Mutating a minibinder against peptide deformylase

The target is bacterial peptide deformylase.

Target sequence: MNDLELIIYPHPVLRRKSEEVKKMDEVKDILNRMWEVMYTYKGIGLAAPQVGINKRVMIMDVEDKKICLINPYIIEKEGEVTEEEGCLSLPNIFISVPRAQEIVVEGWDAEGKKVKLKMVDLMARVVQHEVDHLEGVLIIDYASPSQRIKLEKILKTRREK

Starting binder sequence: RQEPAFGYLEYMAEHPDEAIAEQRENLRQSGLSEEDQAEMLEDFKGIVERQVARRAARLARRQ

The predicted pose of the binder on its target:
């Protein structure tokens, strides 16, 4: 994979369940490219499927906290807050998404060290968003029936252009 | 220290009129009916209003 550009819906890689990383040397070049893509498109989170890579890798930079999670799994969720989300792979689409207000996530960092992190508010929201990508879940999956009708109109015009 | 730009939602809160103007133009170029454009623009304005309110609440809590 020599060209890690941003993947846009409905590319099928966005719907695949990501494979676990087996060895950390698999991810160094992937991570460097993911950071470059995320900042180029001014995102605050990115998952490897969004650059065409079917691996369980995510990054985020929320309020100057840069975090990389390899093989992340959310093991606790508490509370619920509904707020709008956007997605780099779904340009100009915004969906109200219910998320847990607090989570505990496990995984490995970029150095291969096991981590267990408690996250709240925006950080929790971003982790849940990016982990959804690793499960092939997109924010449009949370759209109400009426929102889905509007979304299909928008998506149809993009396919015809 | 230079921070990366945050997502489009924070931009909306900081530049609401510009975000609305951009979305109006995106909708004009979309091929949607005028009725659908108007409805979707009103939905978008609601999103902007909520982001402005959330930012204002954050700033008030800093005191």
């Amino acid at each position: 994979m020599n060209d890690l550009e941003l993947i846009i819906y409905p590319h099928p890689v966005l719907r695949r369940k990501s494979e676990e990383v087996k060895k950390m040397d698999e991810v160094k070049d992937i991570l460097n490219r993911m950071w470059e893509v995320m900042y180029t498109y001014k995102g605050i989170g990115l998952a490897a499927p969004q650059v065409g890579i079917n691996k369980r890798v995510m990054i985020m930079d929320v309020e100057d906290k840069k975090i990389c999670l390899i093989n992340p799994y959310i093991i606790e969720k508490e509370g619920e807050v509904t707020e709008e989300e956007g997605c780099l792979s779904l340009p100009n689409i915004f969906i109200s998404v219910p998320r847990a207000q607090e989570i505990v996530v496990e995984g490995w960092d970029a150095e291969g060290k096991k981590v267990k992190l408690k996250m709240v508010d925006l950080m929790a929201r971003v982790v849940q968003h990016e982990v959804d990508h690793l499960e092939g879940v997109l924010i449009i999956d949370y759209a109400s029936p009426s929102q889905r009708i509007k979304l299909e109109k928008i998506l149809k015009t993009r396919r015809e252009k | 220290r230079q921070e990366p730009a945050f997502g489009y939602l924070e931009y909306m809160a900081e530049h609401p009129d510009e975000a609305i103007a951009e979305q109006r133009e995106n909708l004009r170029q979309s091929g949607l009916s005028e009725e659908d454009q108007a409805e979707m623009l009103e939905d978008f304005k609601g999103i902007v209003e909520r982001q402005v309110a959330r930012r204002a609440a954050r700033l008030a809590r800093r005191q």

All structures and binding effects described here are computed predictions, not measurements.

Mutant 1. A5->G removes the methyl group from a binder loop residue that rests against target K42. The predicted effect is positive, and this becomes the working design. G5 only grazes target G86, C87, L88 and F94, but binder F6 gains packing against target R125 and H129. Glycine's small size and flexibility may let the neighboring ring settle in.

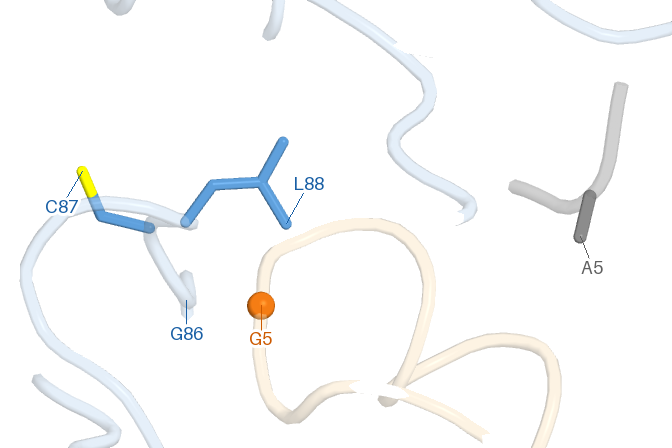
A5->G near target G86, C87 and L88, with the old binder overlaid on the new pose (old residue gray, new orange, target blue). Here and below, any dashes link polar atoms that lie close in one sampled model; the text goes by what most predictions agree on, which may be fewer bonds.

Mutant 2. R50->Y replaces an arginine in binder helix 3 that packs against target E84 and forms a salt bridge with it. The calculation strongly disfavors the mutant, so R50 stays. No reliable bound arrangement emerges, which leaves the loss of the charge pair as only a plausible contributor.

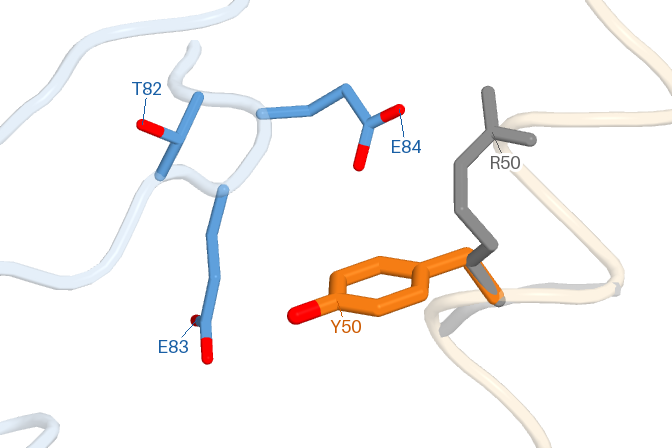
R50->Y overlaid on the earlier design's pose, near target T82, E83 and E84.

Mutant 3. N26->V changes a residue in binder helix 2 that makes only faint contact with target N92. The mutant is a better predicted binder and is carried forward. V26 packs against N92, binder Q23 hydrogen-bonds to the N92 backbone, and binder L27 and S30 meet target I154. This closer fit of helix 2 seems to outweigh losses in helix 3, including salt bridges to target K150 and K153.

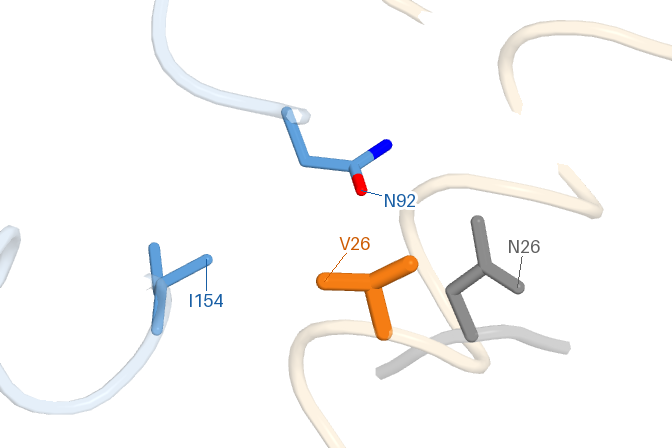
N26->V with target N92 and I154.

Mutant 4. P4->S replaces a binder loop proline lying against target N92. The calculation favors it, and it joins the working design. S4 rests on target L88 and P91, the backbone of binder E3 hydrogen-bonds to N92, and binder F6 reaches target L122. Removing proline's rigid ring probably frees the loop to follow the target surface.

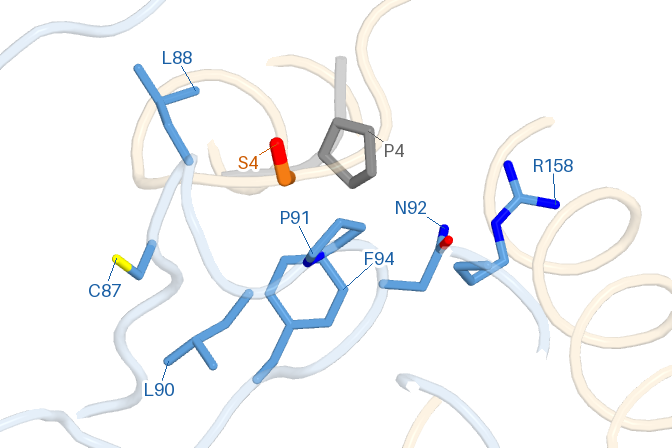
P4->S with target residues including L88, P91 and N92.

Mutant 5. L32->D alters the loop between binder helices 2 and 3, where leucine lies against target K150 and K153. The predicted effect is strongly negative, and leucine is kept. D32 finds no stable contact despite the lysines' opposite charge, and binder E3 and Q23 lose hydrogen bonds to target N92. Leucine likely covers the lysines' hydrocarbon stems, which a short, charged side chain does poorly.

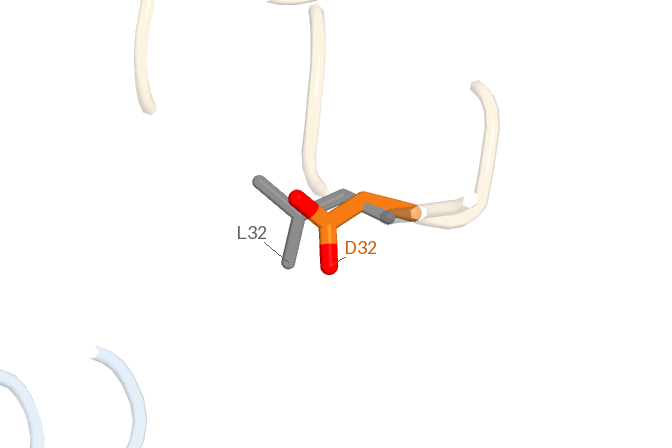
L32->D, with the old binder overlaid on the new pose and no target residue near enough to draw.

Mutant 6. L9->Y enlarges a residue in binder helix 1 that sits against target E84, E85 and F94. This is a much poorer predicted binder and is set aside. Y9 keeps those partners and hydrogen-bonds to the E84 and E85 backbone, but binder E3 loses its bonds to target N92 and R158. The larger ring may shift the binder, costing more than its new bonds return.

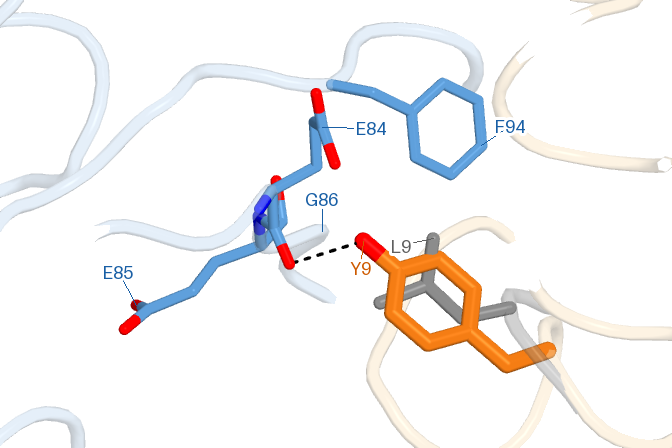
L9->Y with target E84, E85, G86 and F94.

Mutant 7. L32->Q puts a neutral, polar side chain in place of the binder leucine touching target K150 and K153. It is expected to hurt and is not kept. Q32 packs against K153 and hydrogen-bonds to its backbone, but leaves K150. Binder D36 and D43 gain salt bridges to these lysines, while hydrogen bonds to target N92 are again lost. Glutamine apparently replaces more of leucine's packing than aspartate does, though not enough.

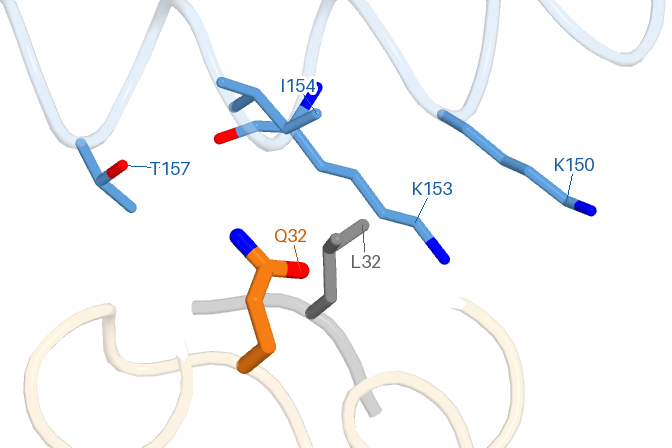
L32->Q with target K150, K153, I154 and T157.

Mutant 8. G5->A restores the starting residue where the binder loop skims target G86, C87, L88 and F94. The calculation strongly disfavors this, so glycine remains. A5 now presses against G86 and C87, and binder E3 loses its bonds to target N92 and R158. Even a methyl group seems enough to displace this loop.

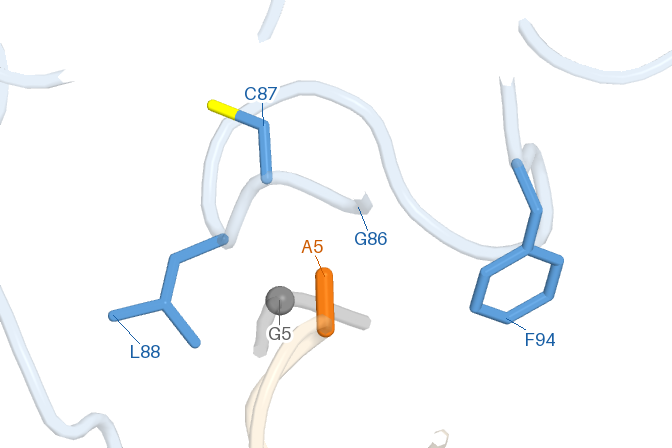
G5->A with target G86, C87, L88 and F94.

Mutant 9. F6->Y adds a hydroxyl to the ring in binder helix 1 that nestles among target I44, E85, L122, R125, V126 and H129. The predicted effect is negative, and F6 stays. Y6 hydrogen-bonds to E85 and H129 but no longer packs against L122, and binder S4 loses its packing with target L88. The new bonds probably fail to repay the disturbed fit and the cost of taking a hydroxyl out of water.

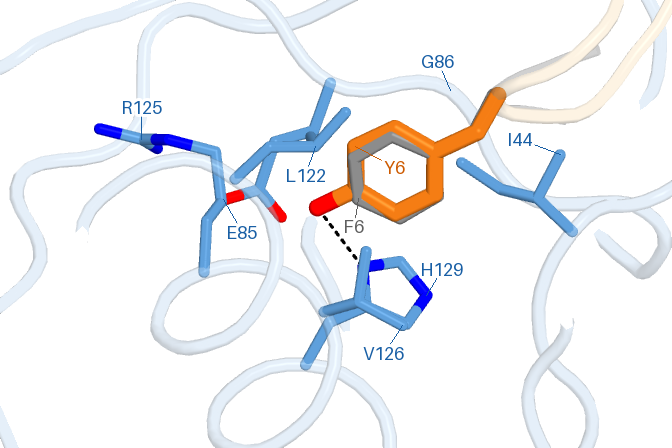
F6->Y with target residues including E85, L122 and H129.

Mutant 10. R58->K changes a residue late in binder helix 3 that just brushes target E63. The predicted effect is neutral, and the working design is unchanged. K58 forms a salt bridge with E63, but such a pair may be worth little at the edge of an interface, where water competes.

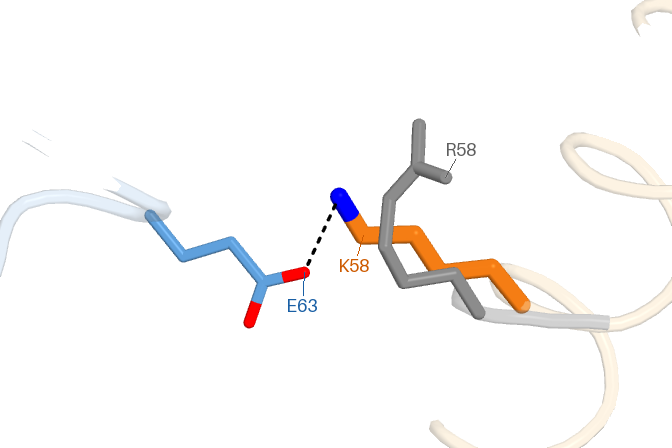
R58->K with target E63.

Mutant 11. M40->I replaces a methionine in binder helix 3 that contacts target K150 and I154. The result is a poorer predicted binder, which is dropped. I40 keeps K150 but loses I154, and binder E3 and Q23 lose hydrogen bonds to target N92. The shorter, branched isoleucine likely cannot span the same surface.

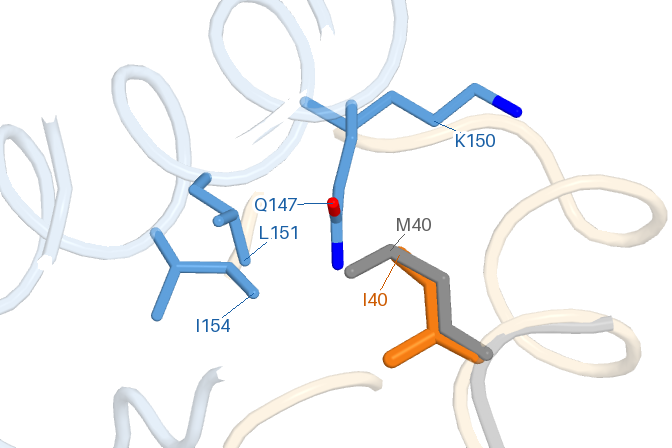
M40->I with target Q147, K150, L151 and I154.

Mutant 12. R54->K swaps an arginine in binder helix 3 that forms salt bridges with target E83 and E84. The calculation shows no clear preference, so R54 is retained. K54 pairs only with E83, while binder V26 gains contact with target R158. Either positive side chain may be adequate here.

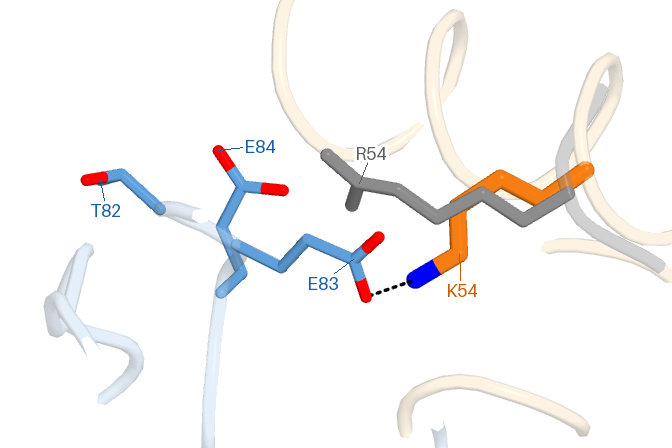
R54->K with target T82, E83 and E84.

Mutant 13. R50->F puts a nonpolar ring in place of the binder arginine paired with target E84. It is disfavored by the calculation and left out. F50 hardly reaches E84, and binder Q51 and R54 also lose their bonds to it. This suggests that R50 supports a polar network that an aromatic ring cannot, although the contacts do not explain why tyrosine fares worse still.

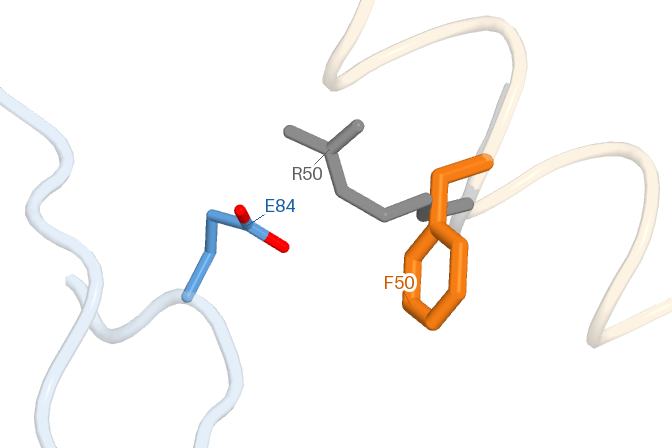
R50->F with target E84.

Mutant 14. M12->F changes a residue in binder helix 1 that leans on target F94. The mutation is expected to hurt considerably, and methionine stays. F12 still meets F94, binder V26 gains contact with target R158, and binder R50 loses its packing against target E84. These modest changes do not explain so large an effect.

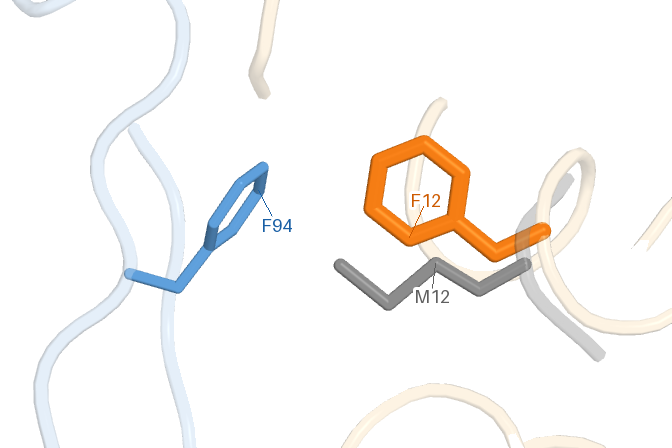
M12->F with target F94.

Mutant 15. G7->K adds a long side chain in binder helix 1, where glycine scarcely contacts target K42. Predicted binding is about the same, and the mutation is not adopted. K7 lies against target K42 and I44, while binder S4 loses its packing with target L88, so gains and losses may cancel.

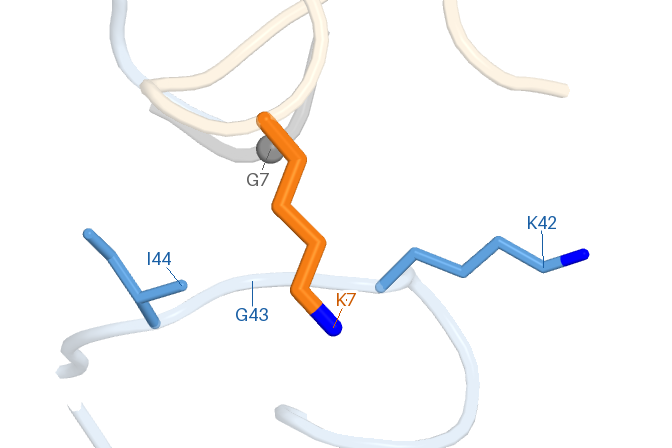
G7->K with target K42, G43 and I44.

Mutant 16. L27->F enlarges a residue in binder helix 2 that rests on target I154. It is expected neither to help nor to hurt, so leucine remains. F27 touches the same partner and no other contacts change, suggesting room for either hydrophobic side chain.

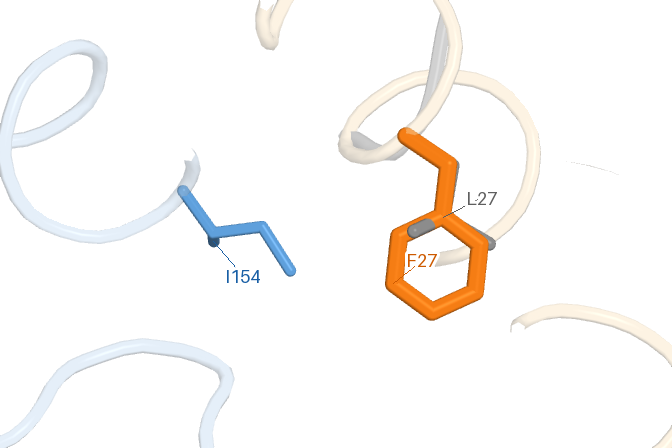
L27->F with target I154.

Mutant 17. R50->D reverses the charge of the binder residue salt-bridged to target E84. The predicted effect is negative, and arginine is kept. D50 places a like charge near E84, binder R54 loses its own bridge to E84, and binder E3 loses bonds to target N92 and R158. The missing positive charge is the likely common factor at this position, here accompanied by repulsion.

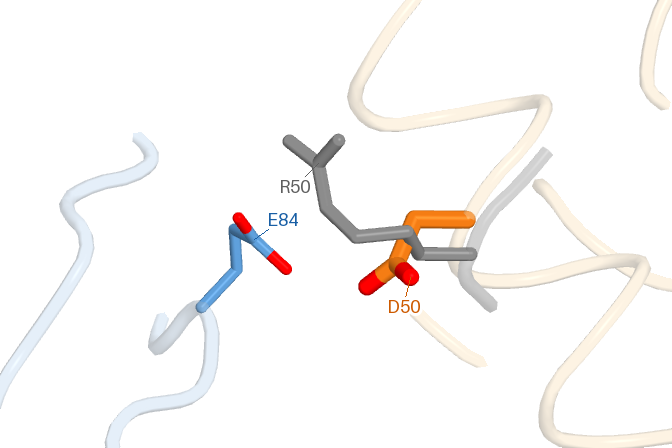
R50->D with target E84.

Mutant 18. L9->S shrinks the binder side chain that contacts target E84, E85 and F94. The mutant is a far poorer predicted binder and is discarded. S9 holds no lasting contact, and binder E3 loses its bonds to target N92 and R158. Together with the tyrosine result, this suggests that the site suits a nonpolar side chain of about leucine's size.

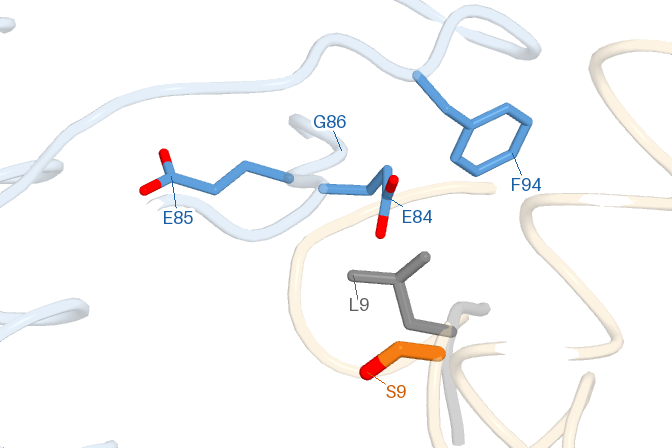
L9->S with target E84, E85, G86 and F94.

The best design overall carries P4->S, A5->G and N26->V. It is a far better predicted binder than the start, with a confidently modelled interface.

Final binder sequence: RQESGFGYLEYMAEHPDEAIAEQREVLRQSGLSEEDQAEMLEDFKGIVERQVARRAARLARRQ

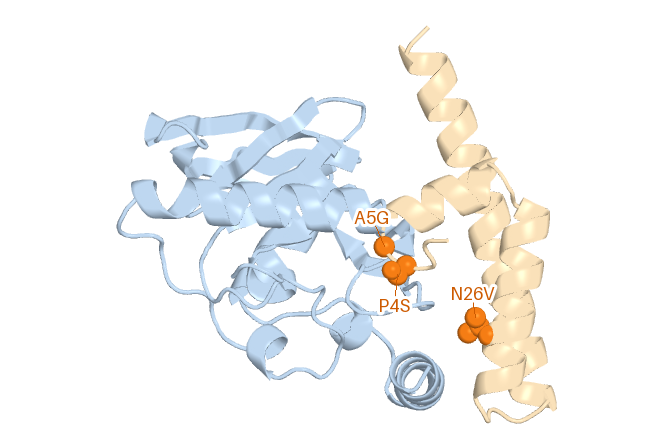
The final complex, with the target pale blue, the binder pale orange and the side chains that differ from the start as orange spheres.

The predictions favor a binder whose N-terminal loop is small and flexible at positions 4 and 5, as with serine and glycine, letting binder E3 bond to target N92 and R158. In helix 1, they favor phenylalanine at 6 among target I44, L122, V126 and H129, with leucine at 9 and methionine at 12 against target F94.

Further along the binder, the preferred contacts use nonpolar side chains: valine at 26 against target N92, leucine or phenylalanine at 27 against target I154, leucine at 32 across target K150 and K153, and methionine at 40 spanning target K150 and I154. The target's acidic E83 and E84 are best matched by arginine at binder position 50 and either arginine or lysine at 54. Binder positions 7 and 58 tolerate lysine with no predicted gain.

The calculations argue against proline at binder position 4, alanine at 5, tyrosine at 6, a much larger or smaller residue at 9, phenylalanine at 12, polar residues at 32, isoleucine at 40 and loss of the positive charge at 50. At positions 6, 9 and 32, they prefer well-fitted nonpolar packing to an added hydrogen bond.